# Editing a nanobody against a Pseudomonas transcriptional regulator

The target is a helix-turn-helix transcriptional regulator from Pseudomonas.

Target sequence: MPAPHACRAPPPLGRGPVARVQALLADRLQDAPDLEEMAALVGVSRFHLLRAFQKETGLSPRQWAMQLRTCRARGLLRAGVPATDVAHALGFADQSHLNRHFRAAYGITPR

Starting nanobody, numbered sequentially along its chain: QVQLVESGGGLVQPGGSLRLSCAASGFTLGEYLTYWVRQAPGKGPEWLSHMSARRGRTKYTDSVKGRFTISRDNAKNTLYLQMNSLKPDDTAVYYCVAFDYETYGKPYWGQGTQVTVSS

Predicted complex (target, then binder):
């Protein structure tokens, strides 16, 4: 289902604050910055960032980052990486957290 | 293009130590999830330890925790596995593996280095 493009952020060069936050989130999935930090880094208010992000992507930054984590998790699981290690590598709290989001995205649990 | 080359294997007595190296070329190692994996004869692969991209968080399987240490030198583009208190059960071919998160491309594997722990 997910194409390779669904597992990465758009290039940030020549783009506004939403694309810059997407690049930042993709770089820091394991230790994602909170909304206040992201807004400060791209030079806008929290409210402006959240509204712009929702308008352009249809998602909050947290939701968008979780979709990216889940997409990347699929690739690692396909390659044979143990699920507990995938959760650790991508910043899920544990394997159960990974399983819940994976099932929500793909309709099946990783095994 | 992309290449991983392991070195540092050999014959060692029980209780001894070895340091394995994995030199990467064609890509920046710190941008990838990296793993040490071993395969003993007649057994499936055992995923020993990984280091996450960028921040370098580590995780170890229980069988090597406390004895093995994964590390990365970004300036040398090299991944290491320090192996202490070696046991005969650690005898295997050791591989480093790098995963490209952003594509569904296959992982990159080195050719492996043999470690033999024997009296």
């Amino acid at each position: 289902m997910p194409a390779p493009h669904a597992c990465r952020a758009p290039p940030p060069l020549g783009r506004g604050p939403v694309a810059r936050v997407q690049a930042l989130l993709a770089d820091r999935l394991q230790d994602a910055p909170d909304l206040e930090e992201m807004a400060a880094l791209v030079g806008v208010s929290r409210f402006h960032l959240l509204r712009a992000f929702q308008k352009e992507t249809g998602l909050s930054p947290r939701q968008w980052a979780m979709q990216l984590r889940t997409c990347r998790a699929r690739g690692l699981l396909r390659a044979g990486v143990p699920a507990t290690d995938v959760a650790h590598a991508l910043g899920f709290a544990d394997q159960s957290h990974l399983n819940r989001h994976f099932r929500a995205a793909y309709g099946i649990t990783p095994r | 293009q992309v290449q991983l080359v392991e070195s540092g294997g050999g014959l060692v007595q029980p209780g001894g130590s070895l340091r394995l190296s994995c030199a990467a070329s064609g890509f920046t190692l710190g941008e990838y999830l990296t793993y040490w994996v071993r395969q003993a004869p007649g057994k499936g692969p055992e995923w020993l330890s990984h280091m996450s991209a960028r921040r370098g968080r580590t995780k170890y399987t229980d069988s090597v925790k406390g004895r093995f240490t994964i590390s990365r030198d970004n300036a040398k583009n090299t991944l290491y596995l320090q192996m202490n208190s070696l046991k005969p059960d650690d005898t295997a071919v050791y591989y480093c593996v790098a995963f490209d998160y952003e594509t569904y491309g296959k992982p990159y594997w080195g050719q492996g280095t043999q470690v033999t722990v024997s009296s």

All structures and outcomes here are computed rather than measured, so the effects are plausible but unverified.

## L33R/H50R

Q: Is L33R/H50R, in CDR1 and CDR2, a neutral change as far as binding goes?

A: No, it is predicted to be very detrimental. Leu33 originally packs against the target's Leu76 and Ala89, while His50 lies against target Asp85 and hydrogen-bonds to His88. With both arginines, no reliable binding arrangement emerges. Long, charged side chains probably suit this partly hydrophobic surface poorly, though neither edit can be blamed alone.

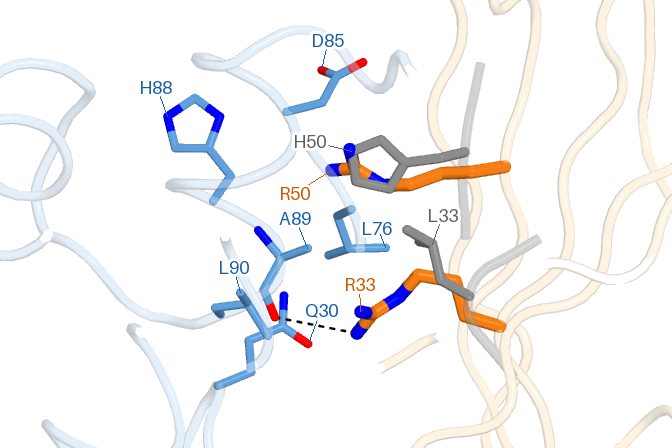
L33R/H50R near target Leu76, Asp85, His88 and Ala89, with old side chains gray, new ones orange and target residues blue. Throughout, dashed lines are the polar contacts of just the one model drawn; the text counts only contacts that most of the models share.

## P107T

Q: In what direction, if any, would P107T in CDR3 move binding?

A: Downward, by prediction. Pro107 rests against the target's Ala79, whereas the threonine design cannot be placed with confidence. Proline may supply both a nonpolar contact and useful stiffness in the loop.

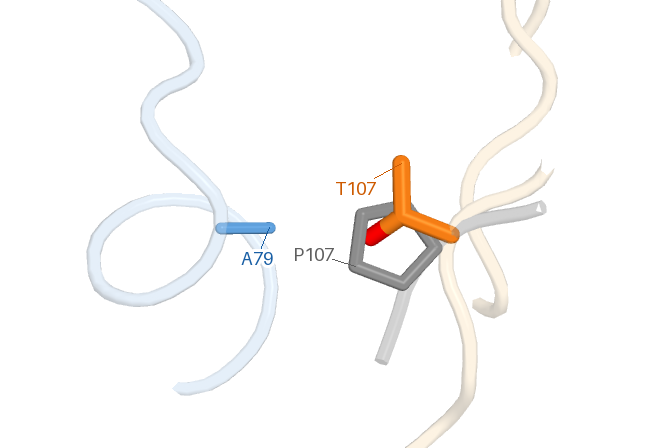
P107T beside target Ala79.

## S52I

Q: Can you tell whether S52I in CDR2 damages the interface?

A: It is expected to benefit binding. Ser52 hydrogen-bonds to the target's Gln30; isoleucine gives up that bond and packs against both Gln30 and Ala89. The added nonpolar contact seems to outweigh the loss. S52I enters the working design.

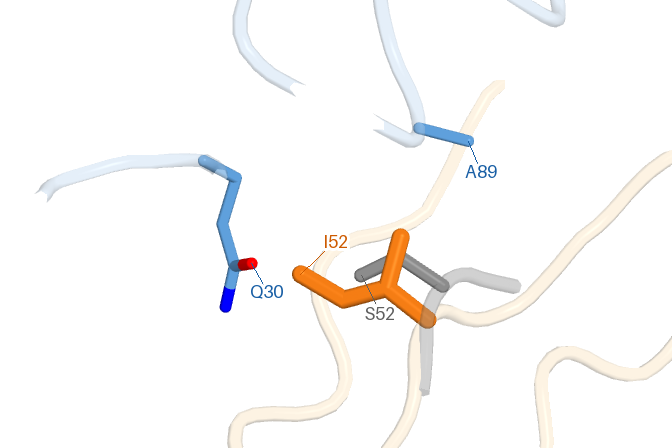
S52I with target Gln30 and Ala89.

## R57Y

Q: Is binding impaired by R57Y in CDR2?

A: No, predicted binding is preserved. Arg57 forms a salt bridge with the target's Asp31, while tyrosine hydrogen-bonds to it and leans on neighboring Gln30. The trade appears even, and the working design keeps arginine.

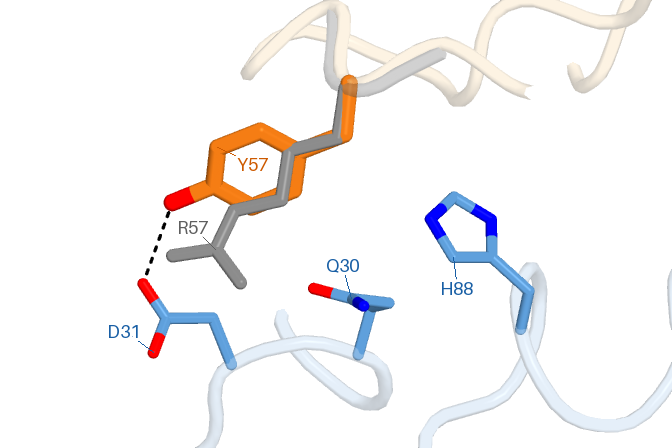
R57Y with target Gln30, Asp31 and His88.

## Y101F/G105V

Q: Is the CDR3 pair Y101F/G105V neutral for binding?

A: No, it is modelled as beneficial. Tyr101 packs against the target's Arg72, and phenylalanine reaches Leu76 as well. Gly105 only grazes target Gly75, whereas valine sits against Arg72, Gly75 and Leu76. Fuller nonpolar coverage of this helix plausibly explains the gain, although each edit's share is unknown. Both are carried forward.

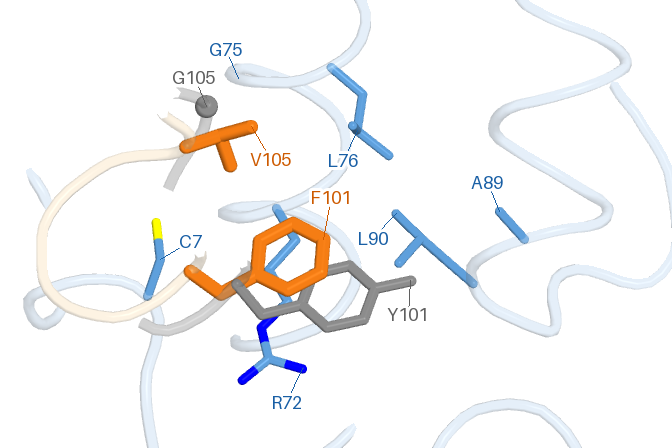
Y101F/G105V with target Arg72, Gly75 and Leu76.

## E102D

Q: Which way, if any, would E102D in CDR3 move binding?

A: Predicted binding stays put. Glu102 brushes the target's Arg8, and the shorter aspartate gains a backbone hydrogen bond with it. Elsewhere, binder Arg57 picks up target Gln30, but binder Val105 loses target Arg72. These shifts may cancel, and Glu102 stays.

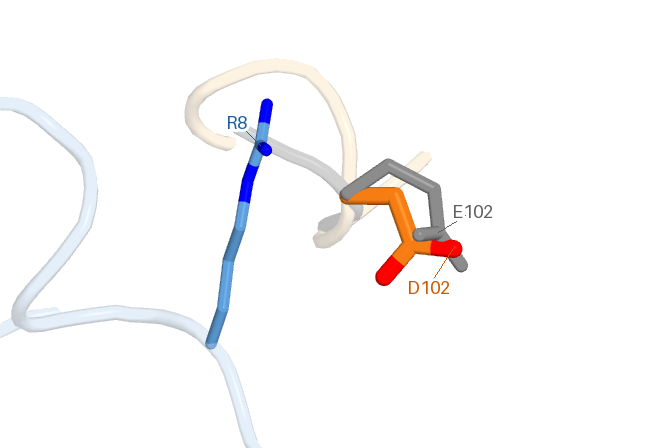
E102D beside target Arg8.

## Y35M/V105W

Q: Could you say whether Y35M/V105W, in CDR1 and CDR3, damages the interface?

A: Yes, binding is expected to suffer badly. Tyr35 lies against the target's Val81 and hydrogen-bonds to Asp85, while Val105 covers the target helix around Gly75. The edited nanobody finds no convincing placement. Tryptophan may be too bulky there, and flexible methionine may replace a ring poorly, but the effects cannot be separated.

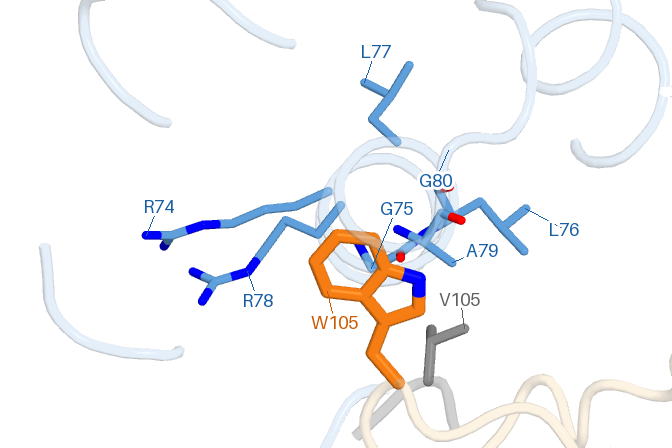
V105W laid onto the earlier design's pose, near target Gly75, Leu76 and Ala79.

## L33F/Y35W

Q: Is binding impaired by L33F/Y35W in CDR1?

A: Yes, it is predicted to be impaired. Phe33 keeps leucine's contact with target Ala89 but exchanges Leu76 for Leu90. Trp35 keeps target Val81 and adds Leu76 and Ala89, but lacks tyrosine's contact and hydrogen bond with Asp85. The binder's His50 and Lys59 also stop packing against that aspartate. Despite new CDR2 contacts elsewhere, the larger rings may together disturb the fit around it.

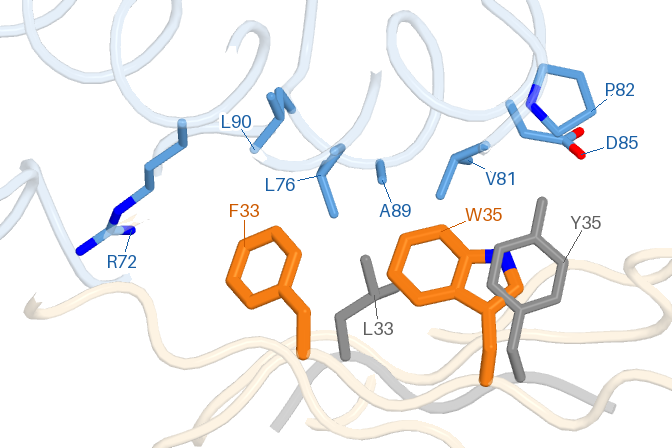
L33F/Y35W with target Leu76, Val81, Asp85, Ala89 and Leu90.

## Y35K/H50Y

Q: Is Y35K/H50Y a neutral change for binding?

A: No, the computed effect is severely detrimental. Tyr35 and His50 both meet the target's Asp85, and touch its Val81 and His88 respectively. Once both are replaced, no dependable complex is predicted. Lysine could in principle pair with the aspartate, but burying its charge may be costly, or tyrosine may crowd position 50.

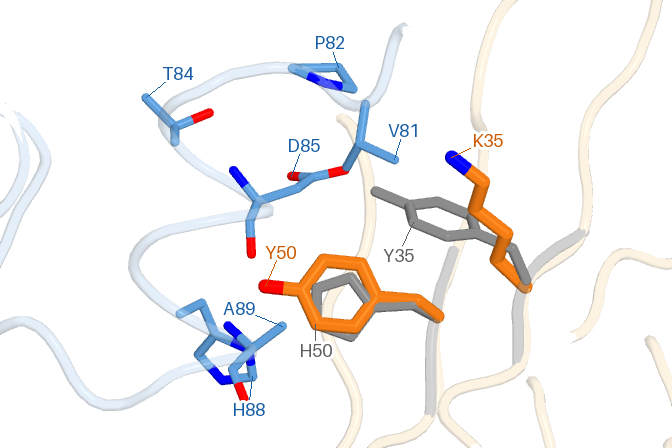
Y35K/H50Y laid onto the earlier design's pose, near target Val81, Asp85 and His88.

## T103I

Q: In what direction, if any, would T103I in CDR3 move binding?

A: In neither direction, according to the prediction. Thr103 has no consistent contact with the target, and isoleucine only skims its Arg8. The position seems too peripheral for added hydrophobicity to matter, and threonine remains.

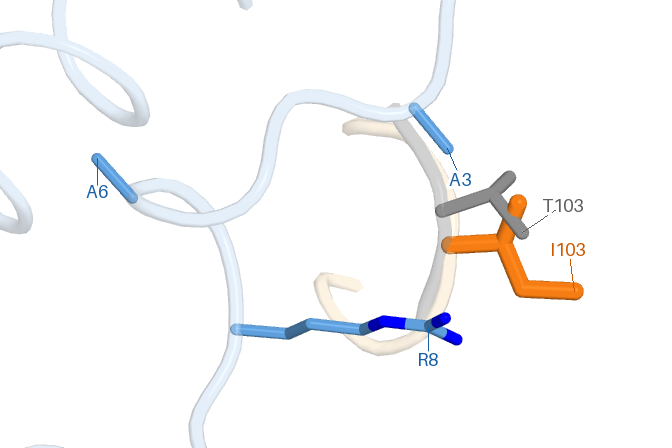
T103I with target Ala3, Ala6 and Arg8.

## F99Y

Q: Can you tell whether F99Y in CDR3 damages the interface?

A: Yes, predicted binding suffers greatly. Both rings pack against the target's Leu76, Ala79 and Val81, so those contacts alone do not explain it. However, binder Val105 loses its hold on target Arg72, Gly75 and Leu76, while binder Phe101 and Glu102 gain packing on target Leu90 and Arg8. Accommodating a hydroxyl in this nonpolar patch may shift the loop.

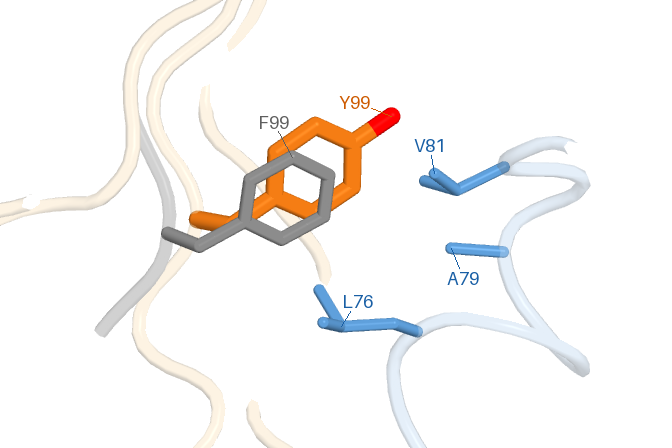
F99Y with target Leu76, Ala79 and Val81.

## F99E

Q: Is binding impaired by F99E?

A: Yes, heavily, by prediction. Phe99 covers the target's Leu76, Ala79 and Val81, and the glutamate design has no trustworthy bound position. As with tyrosine, the likely lesson is that this patch tolerates polar groups poorly. Phenylalanine stays.

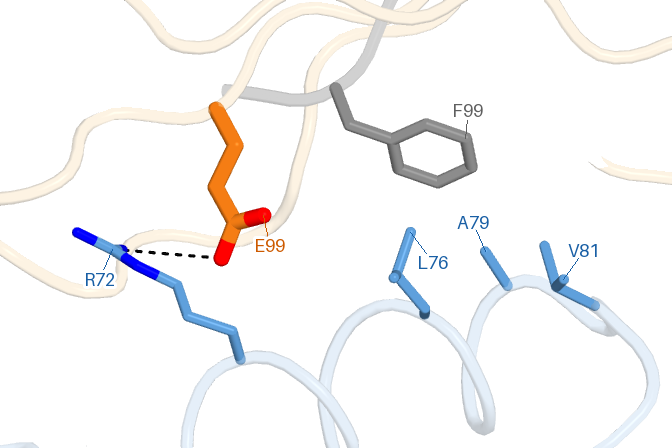
F99E with target Arg72, Leu76, Ala79 and Val81.

## Y35F

Q: Is Y35F neutral as far as binding goes?

A: No, it is predicted to be beneficial. The ring still packs against the target's Val81 and Asp85 but no longer hydrogen-bonds to the aspartate. Binder His50 now makes that bond and also reaches target Ala89. Removing the hydroxyl may let histidine settle closer without leaving the carboxylate unpartnered. Y35F joins the working design.

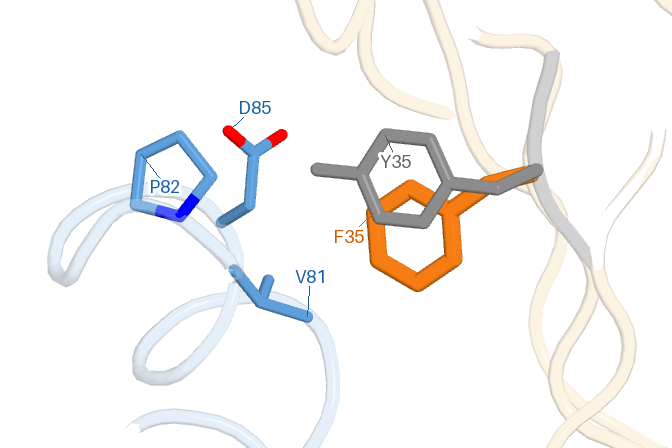
Y35F with target Val81, Pro82 and Asp85.

## I52H

Q: Which way, if any, would I52H move binding?

A: Downward, as modelled. Ile52 packs against the target's Gln30 and Ala89, whereas histidine only grazes them and Asp27. Target Asp85 also loses its packing with binder Phe35 and Lys59 and its hydrogen bond with His50. A flat, polar ring apparently fits less well than isoleucine, which is retained.

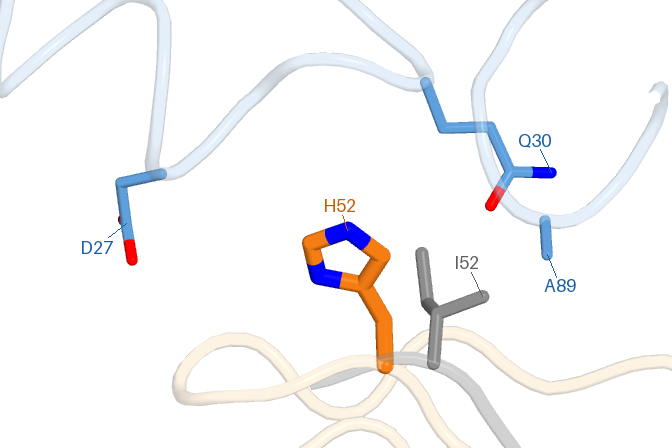
I52H with target Asp27, Gln30 and Ala89.

## R57Y again

Q: Could you say whether R57Y damages the interface of the current working design?

A: Binding is expected to hold. Tyrosine keeps arginine's contact with target Gln30 and replaces the salt bridge to Asp31 with packing and a hydrogen bond. Either way of meeting the aspartate seems adequate, and Arg57 stays.

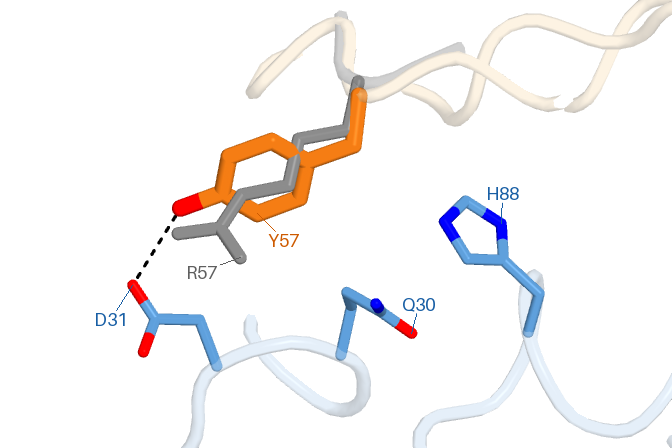
R57Y beside target Gln30, Asp31 and His88.

## F35L

Q: Is binding impaired by F35L?

A: Yes, computed binding weakens. Phe35 lies against the target's Val81 and Asp85, while leucine scarcely reaches Val81. Binder Phe101 gains target Leu90, apparently without compensating. Position 35 probably needs the ring's reach as well as hydrophobicity.

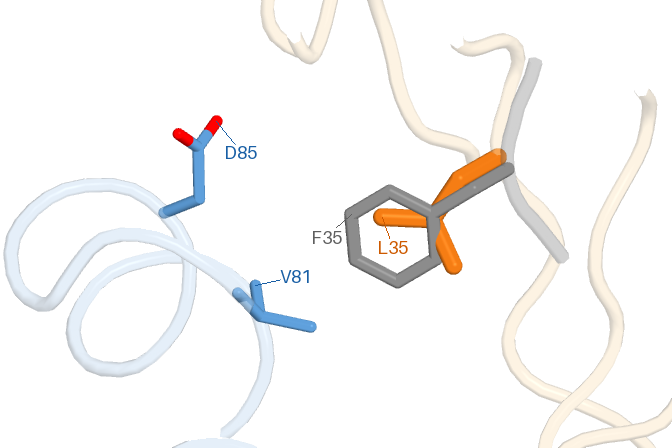
F35L with target Val81 and Asp85.

## The final design

The best design carries Y35F/S52I/Y101F/G105V. It is predicted to bind far better than the starting nanobody, with moderate confidence in the modelled interface.

Final sequence: QVQLVESGGGLVQPGGSLRLSCAASGFTLGEYLTFWVRQAPGKGPEWLSHMIARRGRTKYTDSVKGRFTISRDNAKNTLYLQMNSLKPDDTAVYYCVAFDFETYVKPYWGQGTQVTVSS

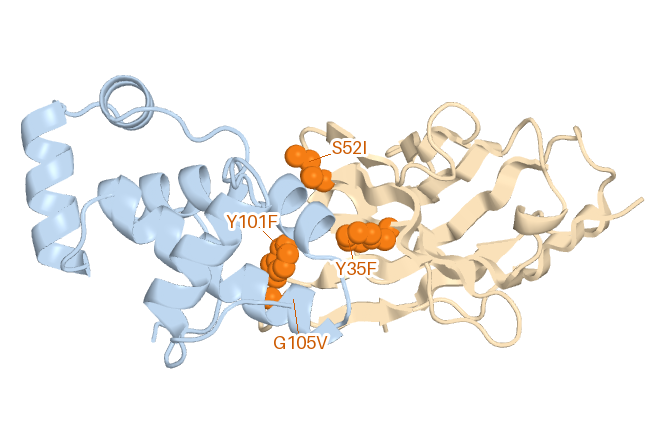
The final complex, with the target pale blue, the binder pale orange and side chains that differ from the start as orange spheres.

## What this target wants from a binder

The predictions favor nonpolar coverage of the target's Gly75, Leu76, Ala79, Val81 and Ala89. On the binder, single edits support phenylalanine at 35 and 99, isoleucine at 52 and, in the starting design, proline at 107. Phe101 and Val105 are supported as a pair, and Leu33 packs against the same surface.

Around this core, the favored design meets target Asp85 with His50 and Lys59, target Asp27 with Arg54, and target Asp31 with Arg57. Framework Trp47 covers target Gly80 through Pro82, though it is untested by edits, as are Arg54 and Lys59. Tyrosine at 57, aspartate at 102 and isoleucine at 103 make little predicted difference.

The predictions disfavor a hydroxyl or negative charge at 99, histidine at 52 and leucine at 35. They also disfavor the paired edits that put charge or bulkier rings at 33, 35, 50 or 105, although individual blame there remains uncertain.